Substitutions in a minibinder designed against a bacterial DUF2590 family protein

Target, a DUF2590 family protein or one domain of it: MKYIDLLISNDDLTPDAGGIPEKIADRASIAQDLVHMIRESGLLTEMLANRDAGARRLNMIKITLAVDDDERIVPGTAEITETSLGTYLLTAETVDYGPLSMTLEA

Starting design, a 90-residue minibinder: SNLAPGEVEVDAEKDGDTLTLIIRFAGRVYRLRFADNELVLVDLETGAKATMRIDDRNEPLSQTSEGADPALLAVADKLRRNASVLRELQ

Modelled complex:
Amino acid sequence: MKYIDLLISNDDLTPDAGGIPEKIADRASIAQDLVHMIRESGLLTEMLANRDAGARRLNMIKITLAVDDDERIVPGTAEITETSLGTYLLTAETVDYGPLSMTLEA
Amino acid sequence: SNLAPGEVEVDAEKDGDTLTLIIRFAGRVYRLRFADNELVLVDLETGAKATMRIDDRNEPLSQTSEGADPALLAVADKLRRNASVLRELQ
Repeated sequence: MKYIDLLISNDDLTPDAGGIPEKIADRASIAQDLVHMIRESGLLTEMLANRDAGARRLNMIKITLAVDDDERIVPGTAEITETSLGTYLLTAETVDYGPLSMTLEA
Repeated sequence: SNLAPGEVEVDAEKDGDTLTLIIRFAGRVYRLRFADNELVLVDLETGAKATMRIDDRNEPLSQTSEGADPALLAVADKLRRNASVLRELQ
């Protein structure tokens, strides 16, 4: 499977009666760019194909370093966890638009 | 897009309960040593250093640094936030 499925969590984008669509759209745009970058890297595909848990964990660290290198992300704030087999939650703080989170499926 | 294949390299070695990572990233080379909830990160070119002791929830208990610049501190903070992954590598 070569498809990487991006899910953007709405927890930090909480709709209310008077939601702020502009900030939500800007965070979503950053998240989409990050998913594109991560997909092009091949790191997620390697994690699905590789039976070695250590190799998967090293790629998780690589993903956080790549996310932190984006100038729109506050350095040092990227965090990745495996929420289920082949599914990862990535969170980070954006410089201008508040926190983002996204689910990455390999 | 800031990531291309080969721009981030991480090599791991274990010796007992000590995890060592050599991290090549953004033109710099870092050495992380992690054991007993203590994270020691060194920029191998400059000798700059950050040492953090953390609790089991990855919150900092203490931090010292020597010559550290913002880039080193950001990498150290990221490694701290992801220490659960580091423990799985141990």

The site centres on a helical stretch of the target, where nonpolar L58, I61 and L65 lie among charged R57, K62, D68 and D69, and extends to the loop and strand from P75 to I80. The binder meets it with a helix carrying A74, K78, R81, N82, V85, E88 and L89, along with loop residues L3 and V8 and strand residues V10, A12 and F25. All structures, and all judgments of whether a change helps, harms or preserves binding, are computed rather than measured. Each round makes one substitution in the working design, the best binder so far.

In round 1, L86->D in the binder helix is predicted to weaken binding greatly. The leucine only grazes target I61, and the aspartate variant cannot be placed reliably on the target. So small a contact hardly explains the loss; a charge here may disturb the binder's own packing. L86 stays.

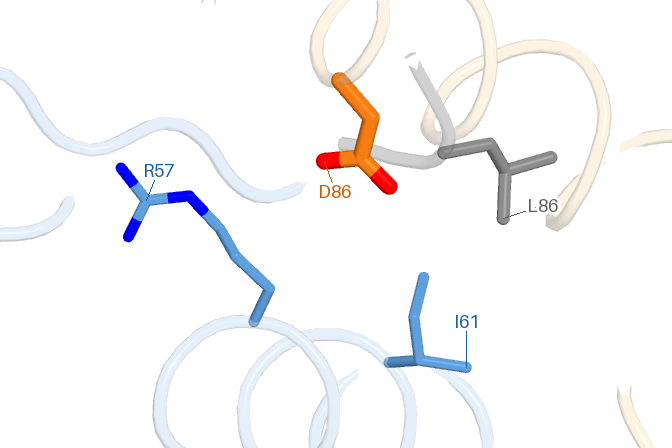
L86->D overlaid on the earlier pose, with the old side chain gray, the new one orange and target R57 and I61 blue. The close-ups each come from a single predicted structure, whose polar contacts are dashed; the description keeps to bonds found in a majority of the models.

Round 2 tries N82->W, also in the helix, and predicted binding is about unchanged. Asparagine hydrogen-bonds to the backbone of target A78 and I80 and rests against E79, whereas tryptophan lies against target M60, I61 and I80. Elsewhere, binder K78 trades its packing with target D68 and G76 for a hydrogen bond to the A78 backbone, and binder A12 loses target L58. New nonpolar contact may offset these losses. N82 is retained.

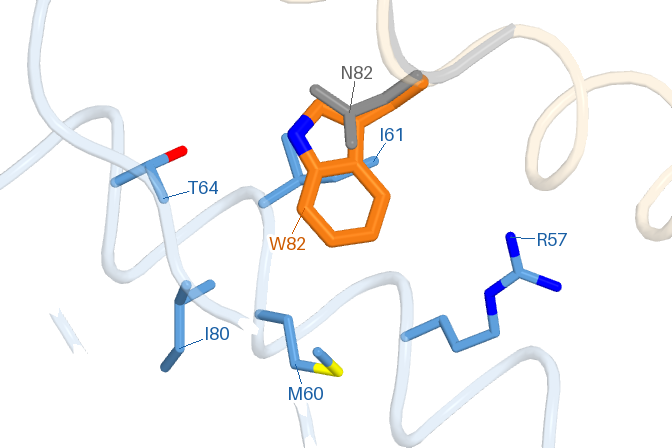
N82->W with target R57, M60, I61, T64 and I80, the old binder overlaid on the new pose.

With L21->V in the second strand, the round 3 variant underperforms in silico. Leucine makes only marginal contact with target L58, and valine yields no dependable model of the complex. The shorter side chain may fit less well among the binder residues that support the interface. Leucine is kept.

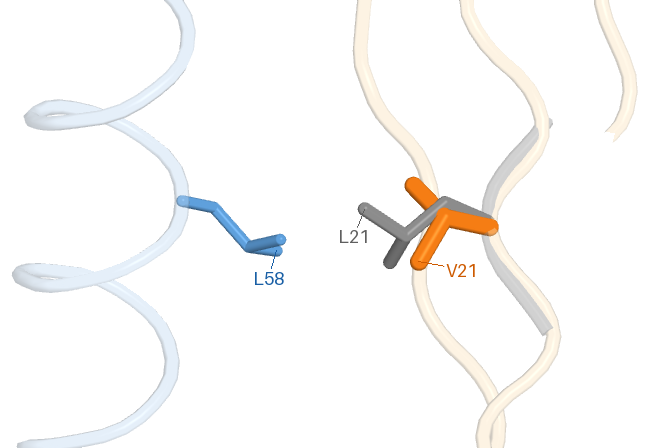
L21->V near target L58, overlaid on the earlier pose.

Round 4 places D77->E in the helix, and the variant is more likely to bind, by the model. Aspartate scarcely reaches G76 in the target loop, while glutamate settles against it. The charge is the same, so the extra methylene group probably helps through reach, or through glutamate's greater preference for helices. E77 enters the working design.

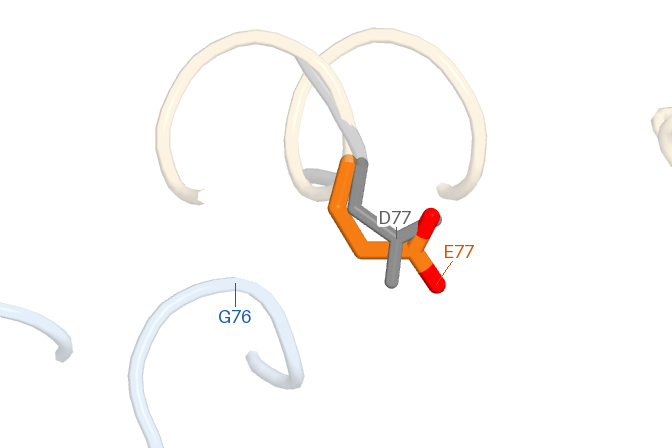
D77->E beside target G76.

In round 5, I23->A in the second strand performs about as well as the working design in silico. Both residues merely brush target L65, suggesting that this side chain contributes little to the interface. Binder K78 gains a hydrogen bond to the backbone of target T64, while binder F25 loses contact with target D69. I23 remains.

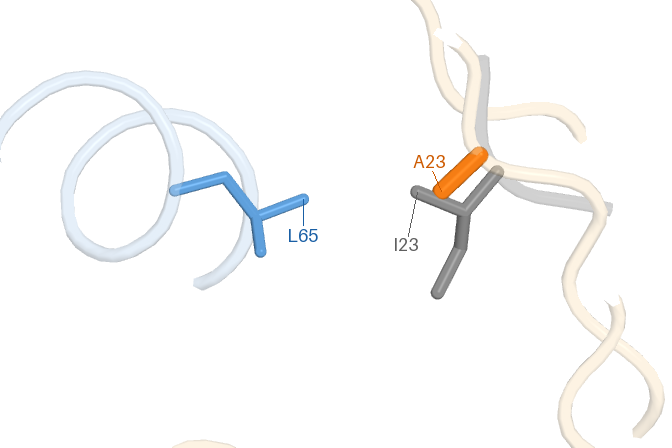
I23->A beside target L65.

V85->F, in the helix, makes the round 6 variant far less likely to bind, by the model. Valine nestles against target R57, M60 and I61; with phenylalanine, no trustworthy arrangement of the two chains emerges. The rigid aromatic ring is probably too large for this space, and it is not carried forward.

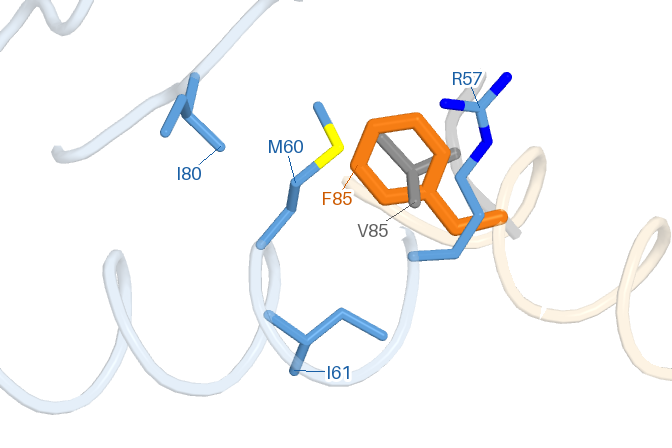
V85->F among target R57, M60, I61 and I80.

Round 7 returns to the second strand with L21->Y, and predicted binding falls sharply. The leucine's light touch on target L58 explains little, and the tyrosine variant has no reliable placement. Since both a smaller and a larger residue fare worse, leucine may be a close fit within the binder itself. It stays.

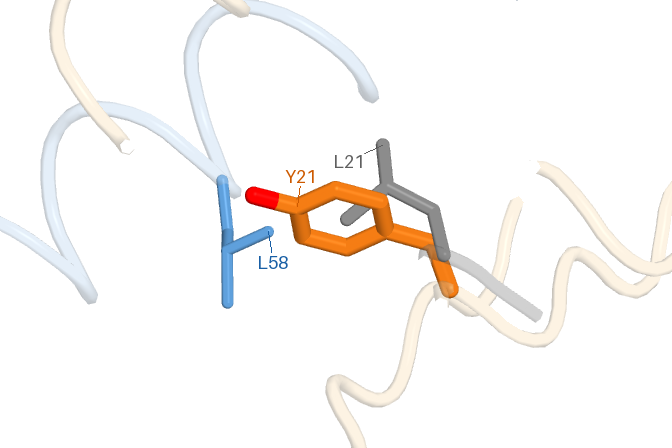
L21->Y beside target L58.

In round 8, the helix substitution L86->Y underperforms by a wide margin in silico. In the current working design, leucine sits against target I61, while the variant's binding mode is uncertain. Taken with the aspartate result, this suggests a need for a nonpolar side chain of moderate size. L86 is kept.

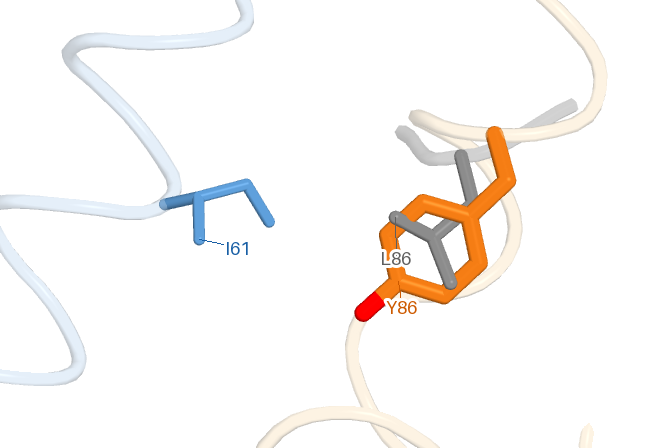
L86->Y near target I61, overlaid on the earlier pose.

Round 9 makes V85->I in the helix, which is predicted to strengthen binding greatly. Isoleucine meets the same target residues as valine: R57, M60 and I61. It keeps valine's branched shape and adds one carbon, so it probably fills the space more snugly without the bulk of phenylalanine. I85 joins E77 in the working design.

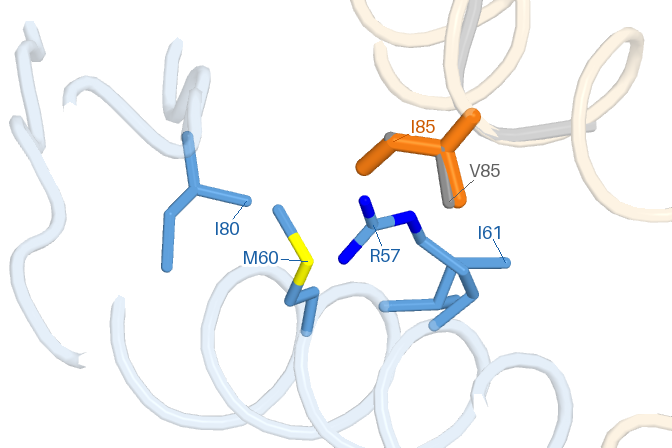
V85->I among target R57, M60, I61 and I80.

The round 10 variant, with K78->N in the helix, outperforms the working design in silico. Lysine forms a salt bridge with target D68 and lies along T64, L65 and G76. Asparagine keeps the L65 contact and hydrogen-bonds to target T64 and D68. A short amide may suit this polar pair better than a long, flexible chain, even at the cost of the salt bridge. N78 is carried forward.

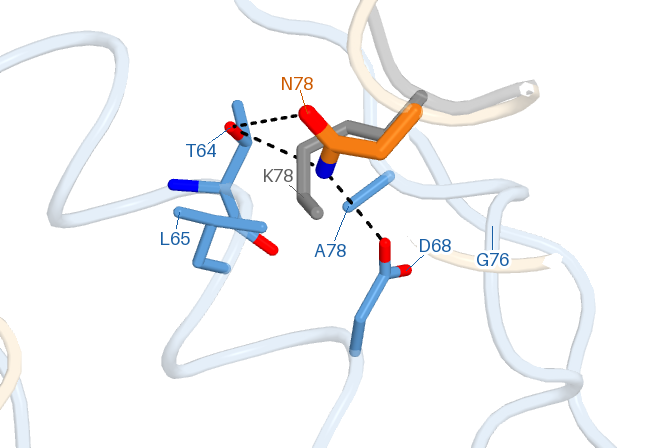
K78->N with target T64, L65, D68, G76 and A78.

In round 11, N2->P in the binder's N-terminal loop leaves predicted binding much as it was. Asparagine only skims target E40 and S41, and proline holds no consistent contact, so there seems to be little to lose. N2 stays.

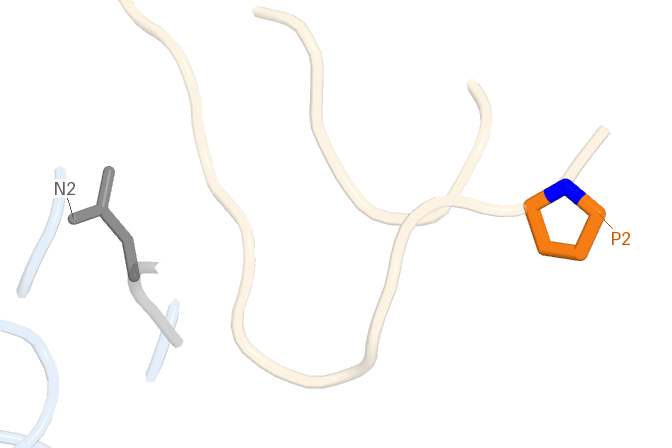
N2->P, the old binder overlaid on the new pose, with no target residue near enough to draw.

Round 12 tests L3->M in the same loop, and the variant is about equally likely to bind, by the model. Leucine rests on target S41, L43 and A66, whereas methionine makes only faint contact with target M37 and E40. The leucine's packing therefore appears dispensable, though the working design keeps it.

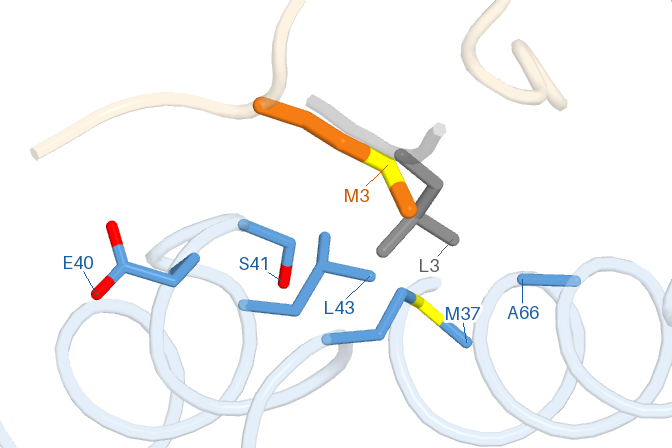
L3->M with target M37, E40, S41, L43 and A66, the old binder overlaid on the new pose.

F25->R, in the second strand, is roughly neutral in silico in round 13. Phenylalanine lies against target L65 and D69. Arginine still contacts L65, hydrogen-bonds to its backbone and forms a salt bridge with D69. The cost of ordering a flexible, charged side chain and stripping away its water may cancel these gains. F25 is retained.

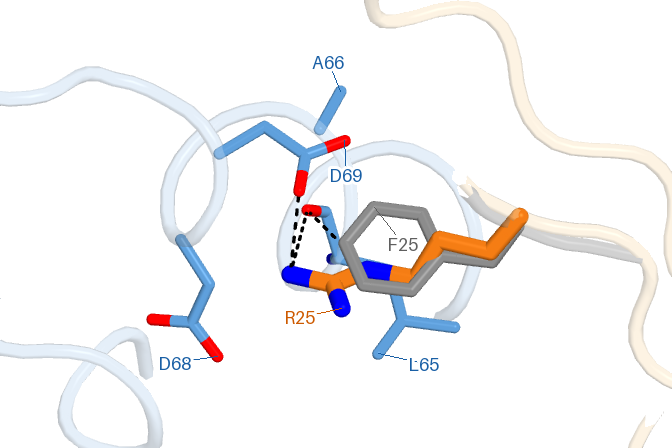
F25->R with target L65, A66, D68 and D69.

In round 14, the loop substitution V8->E has little effect on predicted binding. Valine touches target K62, L65 and A66. Glutamate keeps K62 and A66 but loses L65, and it brings its negative charge close to that of target D69. The positive charge of K62 may compensate. V8 remains.

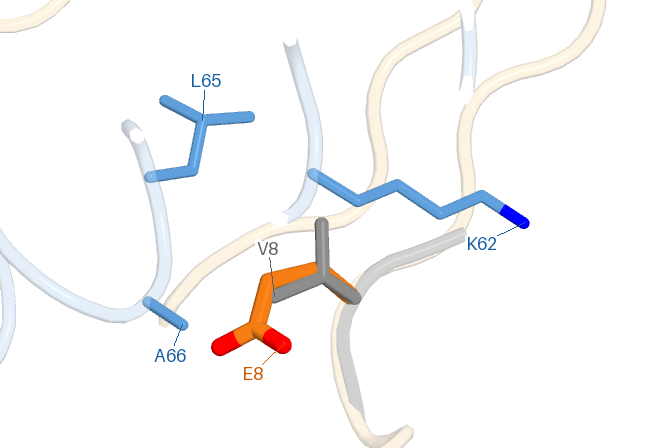
V8->E with target K62, L65 and A66.

Round 15 introduces R81->H in the helix, and the variant roughly ties with the working design in silico. Arginine hydrogen-bonds to the backbone of target G76 and leans on T77, while histidine meets target E79 instead. The two sets of contacts appear to be of similar value, and R81 stays.

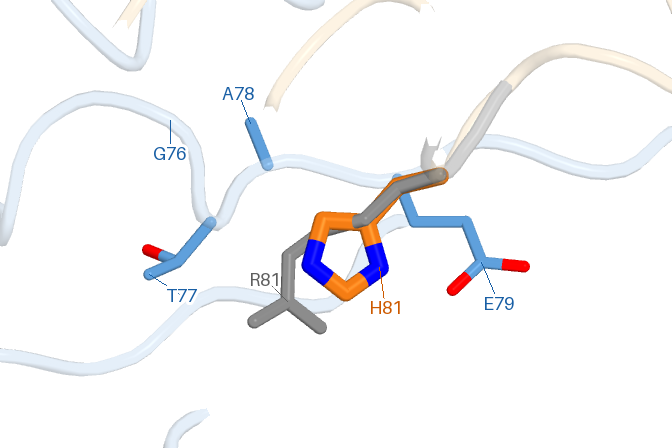
R81->H with target G76, T77, A78 and E79.

With L3->H in the N-terminal loop, predicted binding in round 16 is essentially preserved. Leucine's contacts with target S41, L43 and A66 shrink to a glancing one between histidine and S41. As with methionine, this suggests that the end of the loop adds little. L3 is kept.

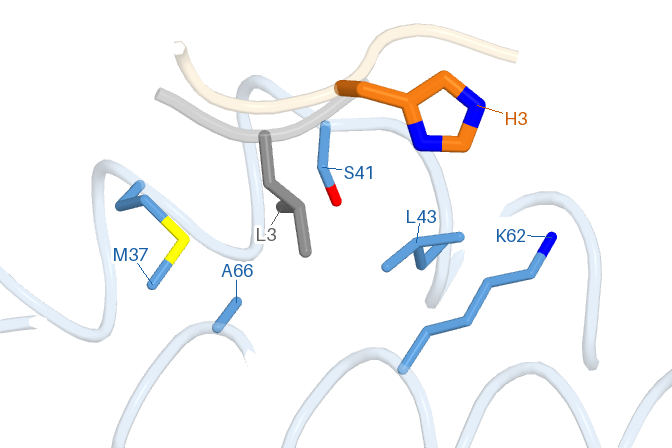
L3->H with target M37, S41, L43, K62 and A66.

In round 17, N78->R in the helix is predicted to weaken binding severely. Asparagine's hydrogen bonds to target T64 and D68 give way to a salt bridge with D68, a hydrogen bond to the T64 backbone and packing against T64, L65 and D68. These contacts look favorable and do not explain the result. Since lysine also ranks below asparagine, a long, charged side chain may be hard to accommodate here. N78 stays.

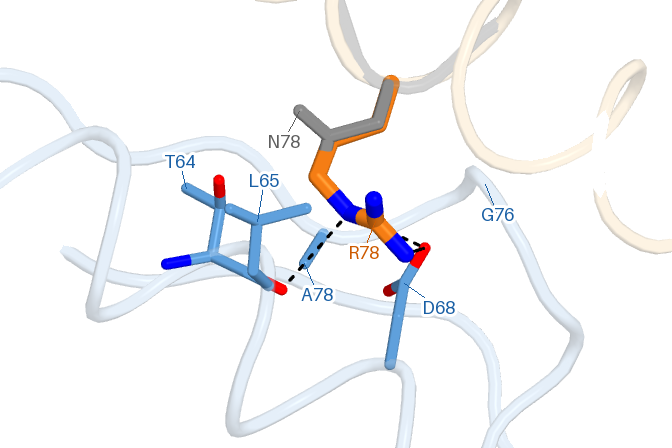
N78->R with target T64, L65, D68, G76 and A78.

The best design overall combines D77->E, K78->N and V85->I. It far outperforms the starting design in silico, and its interface is predicted with confidence.

Final design: SNLAPGEVEVDAEKDGDTLTLIIRFAGRVYRLRFADNELVLVDLETGAKATMRIDDRNEPLSQTSEGADPALLAVAENLRRNASILRELQ

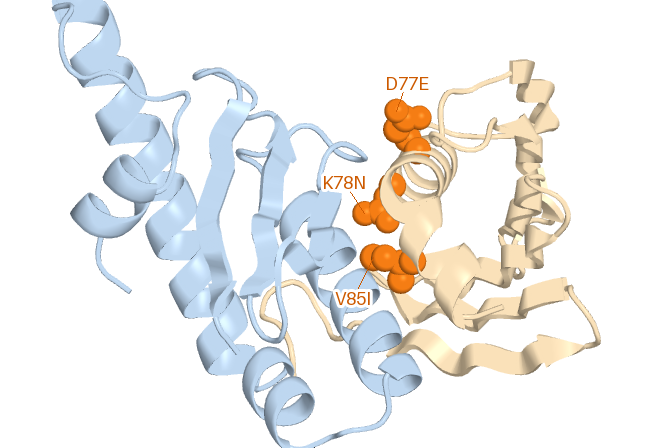
The final complex, with the target pale blue, the binder pale orange and the substituted side chains E77, N78 and I85 as orange spheres.

The predictions favor a binder whose helix fits closely against this target. Binder position 85 does best with a branched aliphatic side chain against target R57, M60 and I61, isoleucine ranking well above valine. Position 78 favors a short, neutral amide that hydrogen-bonds to target T64 and D68, and position 77 favors glutamate, which reaches target G76. Leucine is preferred at binder positions 21 and 86 despite their modest contact with the target, perhaps because they support the fold. Binder positions 2, 3, 8, 23, 25, 81 and 82 tolerate the substitutions tried, without clear gain. The changes to avoid in the binder, by the model, are aromatic rings at 21, 85 and 86, a smaller valine at 21, a negative charge at 86 and a long basic side chain at 78, even one that forms a salt bridge with the target.